Designing a minibinder against a DUF2299 protein

The target is a DUF2299 domain-containing protein from the archaeal family Sulfolobaceae, and the sequence used here may be just one domain of it. The site is a surface of beta strands, rich in nonpolar side chains and bordered by loops.

Target sequence: MFDKSVDKQIEDWLRELGLVASRPPQAKEFFHVVATPPQGGPTISVVRVNDSSKFYIIAMGIGIHPTHVSALMALNREERIKFIIDLQLEALRYGVDFVALPPNQEIPNVIQVSKPIFIDGLTANEFINTLLNVRNAGVSIMLKFTQRFGPYEPQQQTSLKYT

Starting binder, 74 residues in three helices: MNAEMYLAASLIALSEKYAEGNERIKELLDEAKERGQEVARVYAGEVTPEEAEELYRELEELMDEFFEEYNRLQ

The predicted pose of the binder on its target:
């Protein structure tokens, strides 16, 4: 049996960090909280997959802007692979997982960085450090896109960091 | 909708960590990657809400199977 008091503790820690926590309407069937900085910026999701799960997944989703997708397509194959590996190295540097979706495409639509944390014995320090590492990895990846290809045009942007 | 993406990516990440030397988790990883292909279509708005809900349920079932196998390894 699980105790939803840890779910509430997660929400309390997010609030103490000054993050605005909300629940997406479609997430009624599992614990899903989206944490947003009050000044705007990248959002982080904290997810417990189902009622019996003993993990939280802290995750940040990055939808790749169509302008950047076009720029990736314009690179030769060798340069494109090198750029994607460089993004994977950013996730590795922060000790977080990297998944590109769809998984069988050379050019992904979405990149997600994430890390699981165990409910048993979870401390504020462990939660906060993991959240910051996931956020920093995600921000670093977004900055790598901007550094290589420039900023994107607002009207055609797609992003998972706000959902 | 976006829950499908988080679930698929999380299942892939977890399965990749534990697939070495475990045939069941290798099968789960393959199944998760197949659903990961469909998640991109959900993200792009290319599926019906019913298809998205079915995809979510399939991913939830796969995640349950992953945790069952993970617990046996402990």
């Amino acid at each position: 049996m699980f105790d939803k008091s840890v779910d509430k503790q997660i929400e309390d820690w997010l609030r103490e960090l000054g993050l605005v926590a909300s629940r997406p309407p479609q997430a009624k069937e599992f614990f899903h909280v989206v944490a947003t900085p009050p000044q705007g910026g990248p959002t982080i999701s904290v997810v417990r997959v189902n009622d019996s799960s003993k993990f939280y997944i802290i995750a940040m989703g990055i939808g790749i802007h169509p302008t950047h997708v076009s720029a990736l397509m314009a690179l030769n194959r060798e340069e494109r692979i090198k750029f994607i590996i460089d993004l994977q190295l950013e996730a590795l540097r922060y000790g977080v997982d990297f998944v590109a979706l769809p998984p069988n495409q050379e050019i992904p639509n979405v990149i997600q960085v994430s890390k699981p944390i165990f409910i048993d014995g979870l401390t504020a320090n462990e939660f906060i450090n993991t959240l910051l590492n996931v956020r920093n990895a995600g921000v670093s990846i977004m900055l790598k896109f901007t550094q290589r290809f420039g900023p994107y045009e607002p009207q055609q942007q797609t992003s998972l960091k706000y959902t | 909708m976006n829950a499908e993406m988080y679930l698929a990516a999380s299942l892939i990440a977890l399965s990749e960590k534990y697939a070495e030397g475990n045939e069941r988790i290798k099968e789960l990883l393959d199944e998760a990657k197949e659903r990961g292909q469909e998640v991109a279509r959900v993200y792009a708005g290319e599926v019906t809400p019913e298809e998205a809900e079915e995809l979510y349920r399939e991913l939830e079932e796969l995640m349950d199977e992953f945790f069952e196998e993970y617990n046996r390894l402990q």

Every structure and outcome below is a prediction, and none draws on a binding measurement. Each trial mutates the parent, meaning the best binder so far, and is compared with it. The mutations come in groups, so individual explanations are inferences.

Trial 1 makes A3T, A9I and E60R, and the design ranks far lower, with no reliable pose. In the parent, Ala3 has no steady contact, Glu60 only grazes the target's Asn50, and Ala9 on helix 1 sits against the target's Val99 and Gln112. A branched isoleucine may not fit in that space.

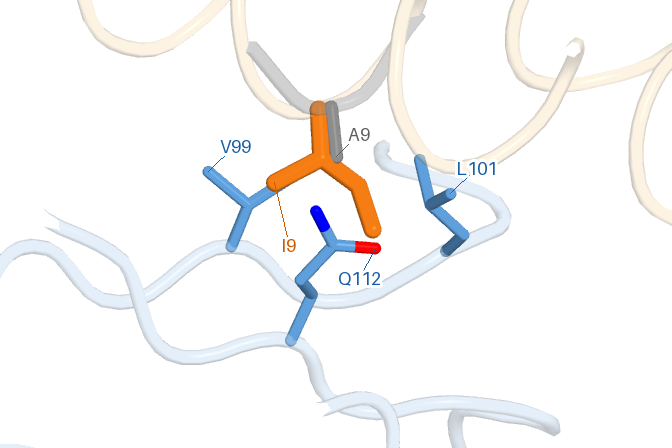
A9I laid onto the parent's pose near target Val99, Leu101 and Gln112, with the old side chain gray, the new one orange and target residues blue. The close-ups each come from a single predicted structure, whose polar contacts are dashed; the discussion ignores those that don't recur across predictions.

With Y6E and Y43N in trial 2, predicted affinity falls sharply. The parent's Tyr6 rests on the target's Ala59 and Gln112, and Tyr43 on helix 2 covers the target's Val110. Smaller polar side chains probably cannot replace these rings, and the binder has no convincing placement.

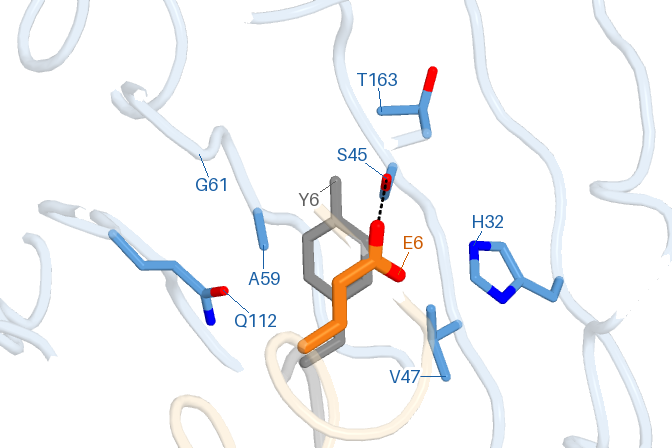
Y6E beside target Val47, Ala59 and Gln112.

Trial 3, A9N with Y43L, also ranks far lower and leaves the pose uncertain. Asparagine brings a larger, polar group toward the target's Val99, while leucine keeps position 43 nonpolar but gives up the ring that lay on the target's Val110. Either could be responsible.

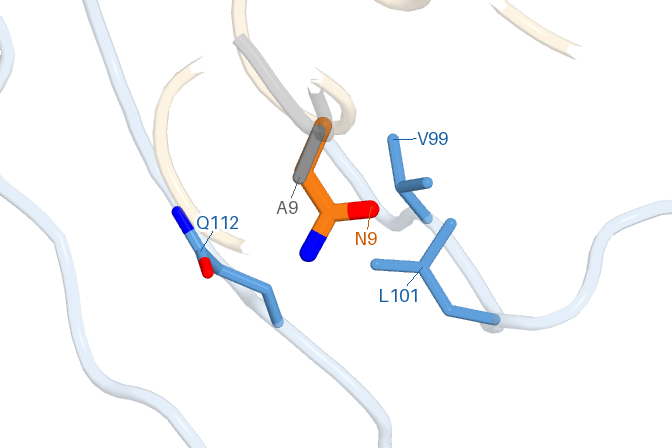
A9N laid onto the parent's pose near target Val99, Leu101 and Gln112.

Trial 4 changes helix 2 with K33I and G36V, and predicted affinity drops steeply. In the parent, Lys33 lies against the target's Pro103, and Gly36 just brushes the target stretch from Leu101 to Pro103. Valine may crowd this close approach, though no dependable pose emerges to show it.

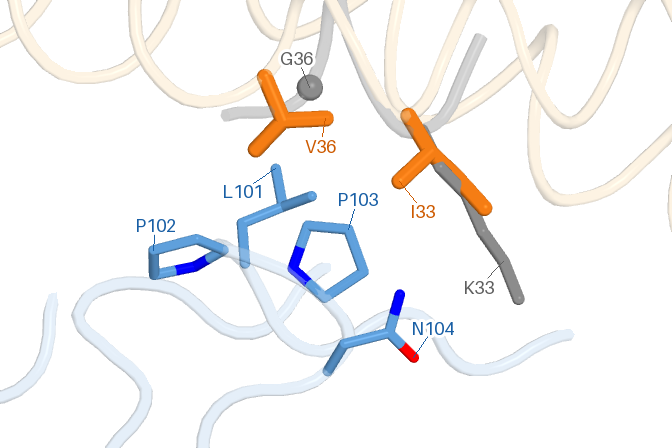
G36V and K33I beside target Leu101, Pro102, Pro103 and Asn104.

M5T and Y6S rank far lower in trial 5, again without a clear binding mode. Met5 had reached the target's Val110, and Tyr6 its Ala59 and Gln112. Two short hydroxyl-bearing residues would leave much of that surface uncovered.

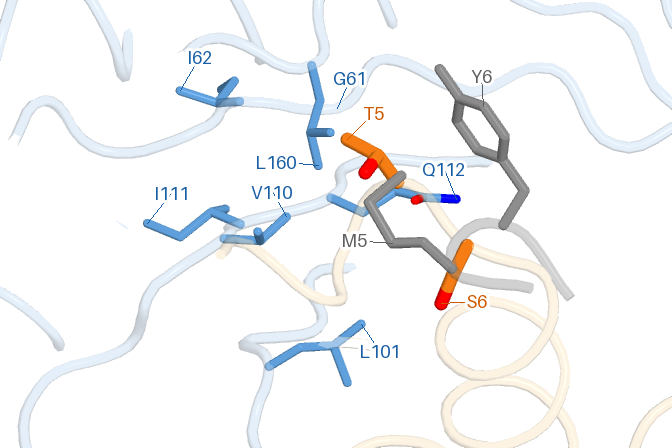
Y6S and M5T laid onto the parent's pose near target Leu101, Val110 and Gln112.

Trial 6 introduces Y6F and M63F, and the design ranks higher. Phe6 keeps the target's Ala59 and exchanges Gln112 for Val47 and Ile57. On helix 3, Phe63 retains methionine's contact with the target's Val49 and also reaches Ile57. Both rings now meet aliphatic side chains, which plausibly buries this patch more fully. Both mutations pass into the new parent.

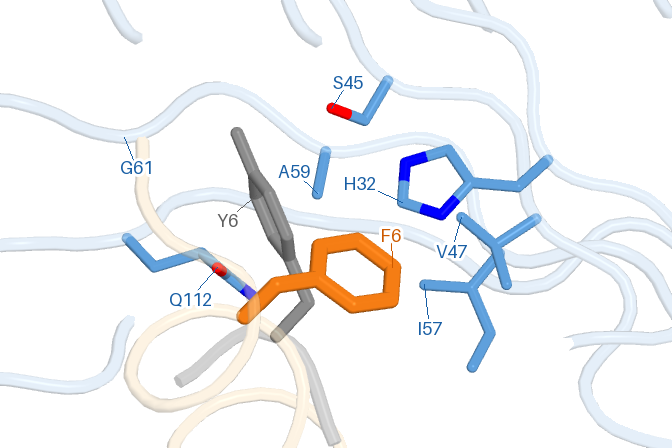
Y6F among target Val47, Ile57, Ala59 and Gln112.

In trial 7, L14F and F66K bring a large fall in predicted affinity, and no pose is reliable. The parent's Leu14 leans on the target's Phe55, where a rigid ring may fit poorly. Phe66 has no steady target contact, so any harm from lysine could come through the binder's own packing.

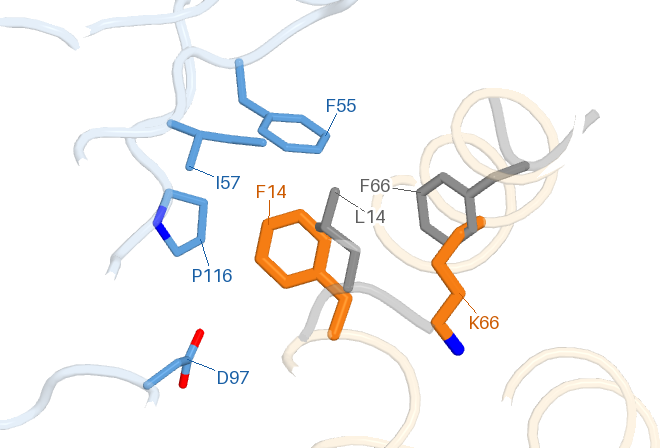
L14F and F66K near target Phe55, Ile57, Asp97 and Pro116.

Predicted affinity rises with K33Y and E60M in trial 8. Tyr33 sits on the target's Pro103 as lysine did, and aromatic rings generally stack well on proline. Glu60 had no steady partner, whereas Met60 reaches the target's Phe30 and Val49, probably extending the nonpolar interface. Elsewhere, binder Ile12 gains Pro103 and Phe63 loses the target's Ile57. Binder Glu53 forms a salt bridge with the target's Lys28, although binder Arg57 brings a like charge near it. This design becomes the parent.

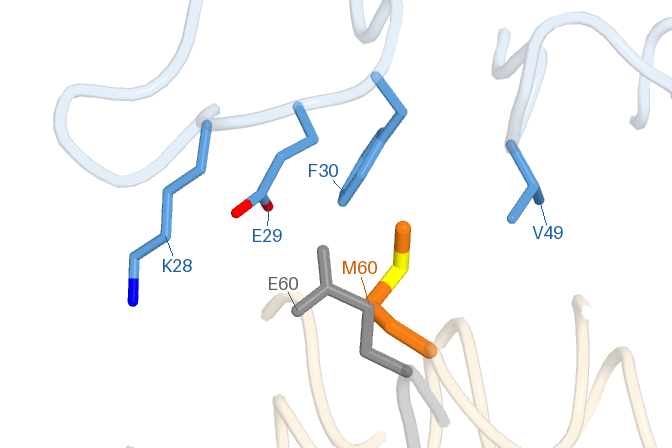
E60M beside target Lys28, Glu29, Phe30 and Val49.

Trial 9 combines F6W, L7I and Y33R, and ranks lower. Trp6 keeps the target's Val47, Ile57 and Ala59, trading Ser45 for Val49. Ile7 loses leucine's faint touch on the target's Phe30 and Val49. Arg33 still meets the target's Pro103, but binder Ile12 no longer does. These modest shifts do not single out a cause.

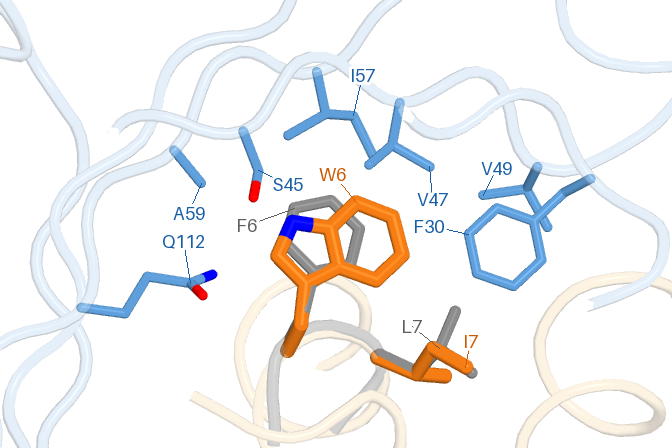
F6W and L7I near target Phe30, Val47, Val49, Ile57 and Ala59.

The pair L7R and Y33V ranks far lower in trial 10, with the pose unresolved. Arginine puts a charge where Leu7 skirted the target's nonpolar Phe30 and Val49, and valine removes the ring from the target's Pro103. Both are plausible costs.

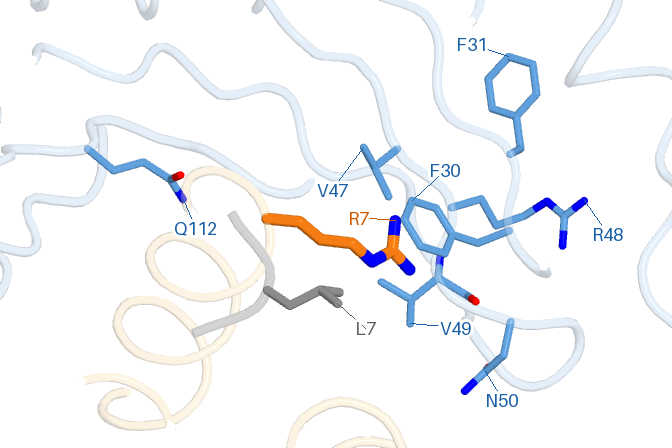
L7R laid onto the parent's pose near target Phe30, Val47 and Val49.

Trial 11 makes S10P, I12V and F67T, and predicted affinity falls a long way. In the parent, Ser10 touches the target's Ile57 and hydrogen bonds to its Gln112, Ile12 contacts its Val99 and Pro103, and Phe67 lies on its Ser53 and Phe55. The pose shifts, none of the replacements holds a steady contact, and binder Phe6 loses the target's Val47. Proline, which lacks a backbone NH, may be distorting helix 1.

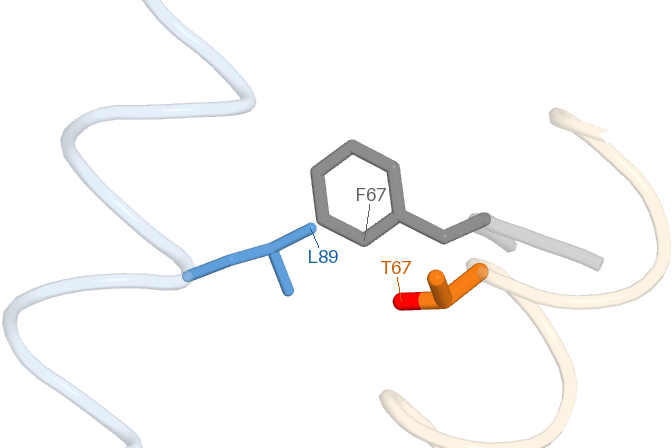
F67T near target Leu89, with the parent laid onto the new pose.

F6Y, Y43F and M60Q, in trial 12, rank far lower. Tyr6 returns to the target's Ala59 and Gln112, giving up Ser45, Val47 and Ile57. Phe43 keeps the target's Val110 but loses Gly63 and Asn109, and Gln60 only grazes the target's Val49 and Asn50, where methionine lay against Phe30 and Val49. Tyrosine's repeated contact pattern suggests that its hydroxyl steers ring 6 away from the aliphatic patch.

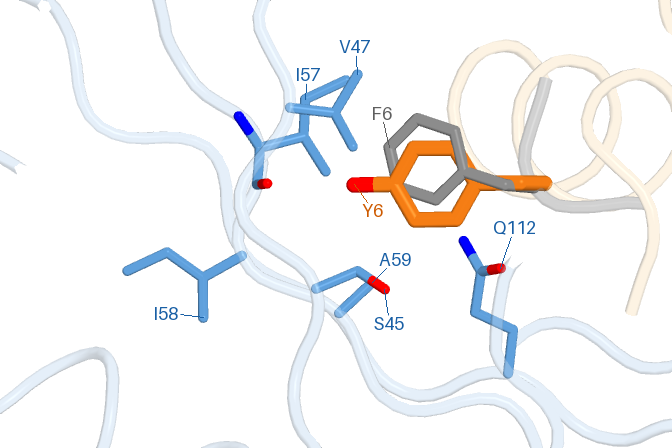
F6Y among target Ser45, Val47, Ile57, Ala59 and Gln112.

Trial 13 brings M1Q, N2Q and Y70F, and predicted affinity is much lower, with no trustworthy pose. At the parent's N-terminus, Met1 contacts the target's Gln112 and Asn2 brushes its Leu160, while Tyr70 on helix 3 rests on its Phe55. Losing methionine's nonpolar chain may matter, but these contacts do not readily explain so large a drop.

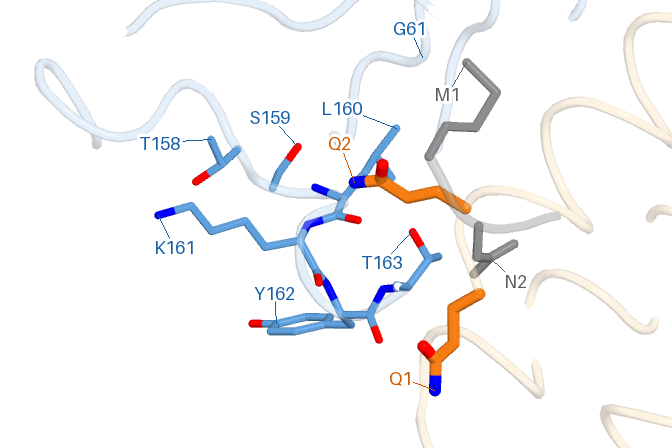
M1Q and N2Q laid onto the parent's pose near target Gly61, Ser159 and Leu160.

With A9G, Q37V and F67H, trial 14 ranks higher. Gly9 only skims the target's Val99 and Gln112, where alanine contacted both and Leu101. Val37 gives up glutamine's hydrogen bonds to the target's Gln105 and Pro103 backbone. His67 keeps phenylalanine's contacts with the target's Ser53 and Phe55 and adds hydrogen bonds to Asn50 and Ser53, so its polar ring seems suited to this loop.

Helix 2 also gains contacts: Val39 meets the target's Leu101, Ala40 makes a backbone hydrogen bond to its Asn109, and Tyr43 bonds to the backbone of its Ile64. The smaller residues at 9 and 37 may let the helix settle closer. All three mutations are carried forward.

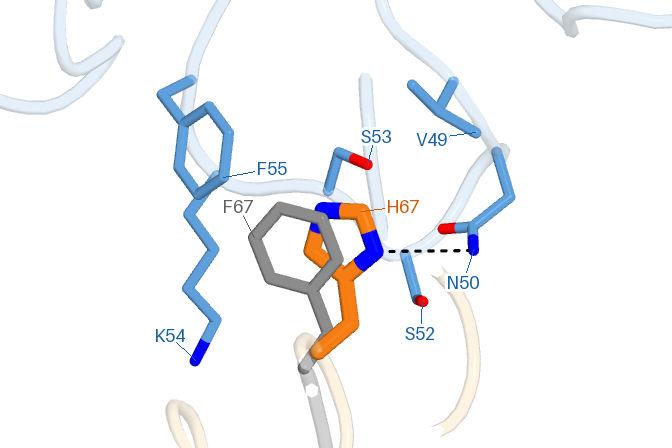
F67H beside target Asn50, Ser53 and Phe55.

Trial 15, Y18V with F63M, sends predicted affinity far down and yields no firm pose. Tyr18 had only a glancing contact with the target's Phe118, while Phe63 in this parent covers its Val49 and Ile57. Restoring methionine may weaken that packing, though Val18 could also unsettle helix 1.

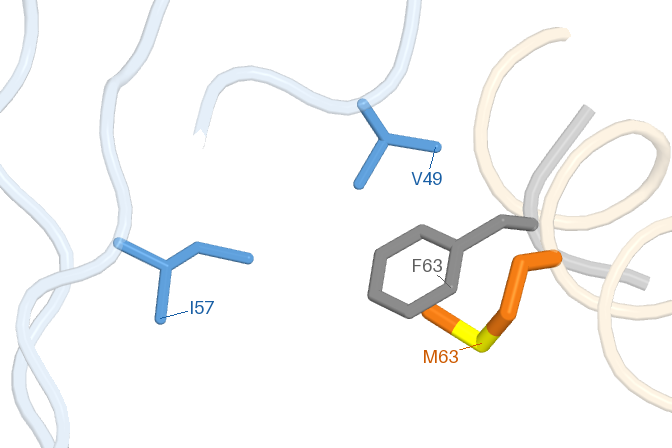
F63M laid onto the parent's pose beside target Val49 and Ile57.

M1Y and L14Y rank far lower in trial 16, and the binder cannot be placed with confidence. The parent's Met1 nestles against the target's Ala59, Met60, Gly61, Gln112 and Gln157, and pairs backbones with its Ser159. Leu14 contacts the target's Phe55 and Pro116. Both spaces may suit a flexible chain better than a broad ring.

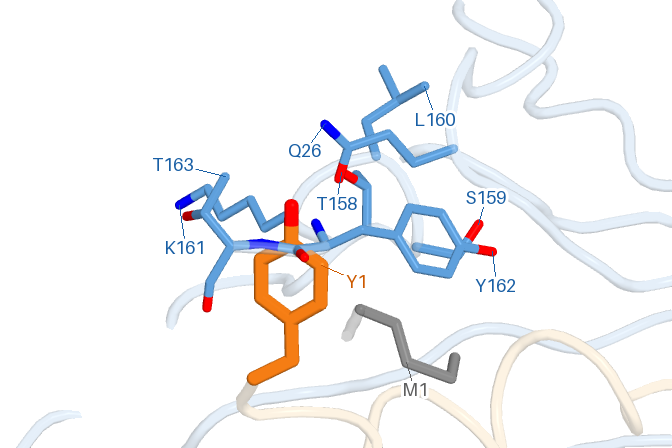
M1Y laid onto the parent's pose near target Thr158, Ser159 and Leu160.

In trial 17, G36A, Y43R and E53D lower predicted affinity substantially. Ala36 now presses on the target's Pro103, which glycine only brushed, and Asp53 preserves the salt bridge to the target's Lys28. Arg43 scarcely reaches the target's Asn109 and Val110, losing tyrosine's contact with Gly63 and its bond to the Ile64 backbone. Binder Val39 and Ala40 also lose their hold on the target's Leu101 and Asn109, respectively. Helix 2 appears to loosen, through the lost ring, the added methyl or both.

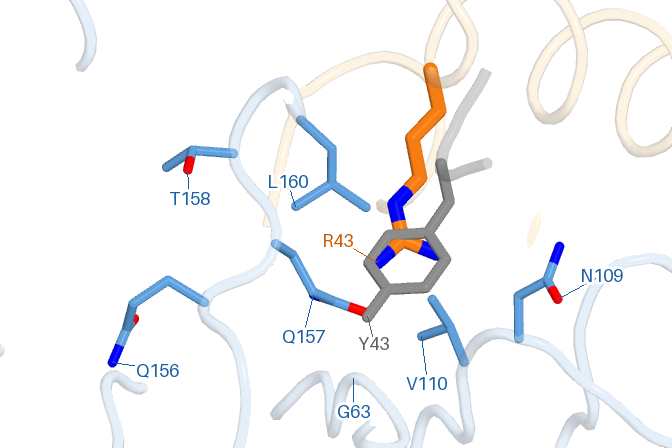
Y43R near target Gly63, Asn109 and Val110.

Trial 18 makes F6H and F66H, and the design ranks far lower, without a settled pose. Phe6 had covered the target's Ser45, Val47, Ile57 and Ala59, and Phe66 in this parent touches its Phe55. Histidine is probably too polar for these largely hydrophobic surroundings.

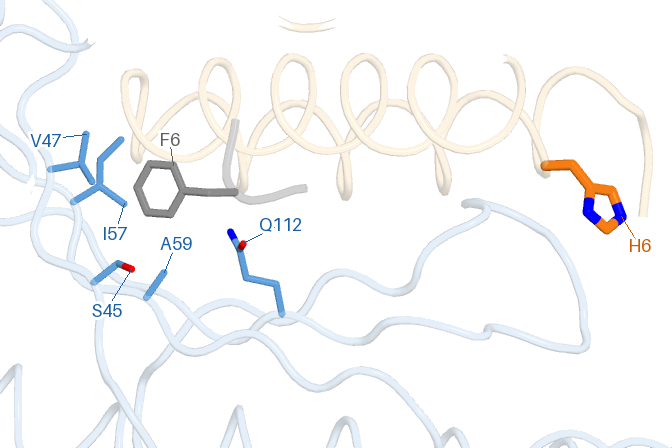
F6H laid onto the parent's pose among target Ser45, Val47, Ile57 and Ala59.

N2Y and L14M leave predicted affinity essentially unchanged in trial 19, so the parent stays. Tyr2 rests on the target's Lys161, which asparagine only grazed, and Met14 keeps leucine's contacts with the target's Phe55 and Pro116. Binder Ile12 loses the target's Pro103. Methionine seems a workable substitute at 14.

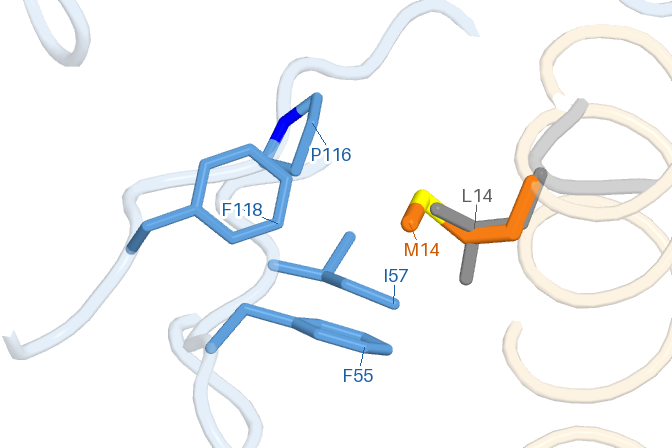
L14M near target Phe55, Ile57, Pro116 and Phe118.

The best design overall comes from trial 14. It carries Y6F, A9G, K33Y, Q37V, E60M, M63F and F67H, ranks far higher than the start, and has a confidently predicted interface.

Final binder: MNAEMFLAGSLIALSEKYAEGNERIKELLDEAYERGVEVARVYAGEVTPEEAEELYRELMELFDEFHEEYNRLQ

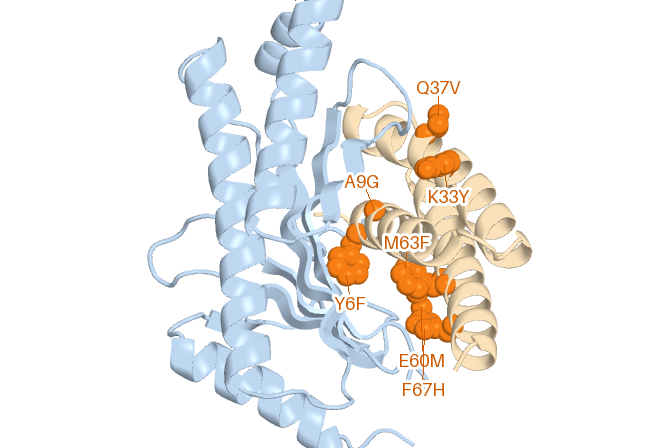
The final complex, with the target pale blue, the binder pale orange and side chains that differ from the start as orange spheres.

For this target, the predictions favor nonpolar cover over the strands. Binder Phe6, Met60 and Phe63 together cover the target's Val47, Val49, Ile57 and Ala59. Leucine or methionine at binder position 14 meets the target's Phe55 and Pro116, with Phe66 alongside, and Met1 tucks in by the target's Gly61. On helix 2, Tyr33 lies on the target's Pro103, while Tyr43 both covers the target's Val110 and hydrogen bonds to its backbone. Small residues are favored at binder positions 9 and 36.

The favored design also has specific polar partners: binder Ser10 with target Gln112, Lys17 with target Asp97, Glu53 with target Lys28, Tyr56 with target Glu29, Asp64 with target Asn50, and His67 with target Asn50 and Ser53. Although no mutation was tried alone, the predictions argue against polar side chains at binder positions 6 and 60, added bulk at 9 or 36, aromatic rings at 1 or 14, proline at 10, and replacing Tyr43.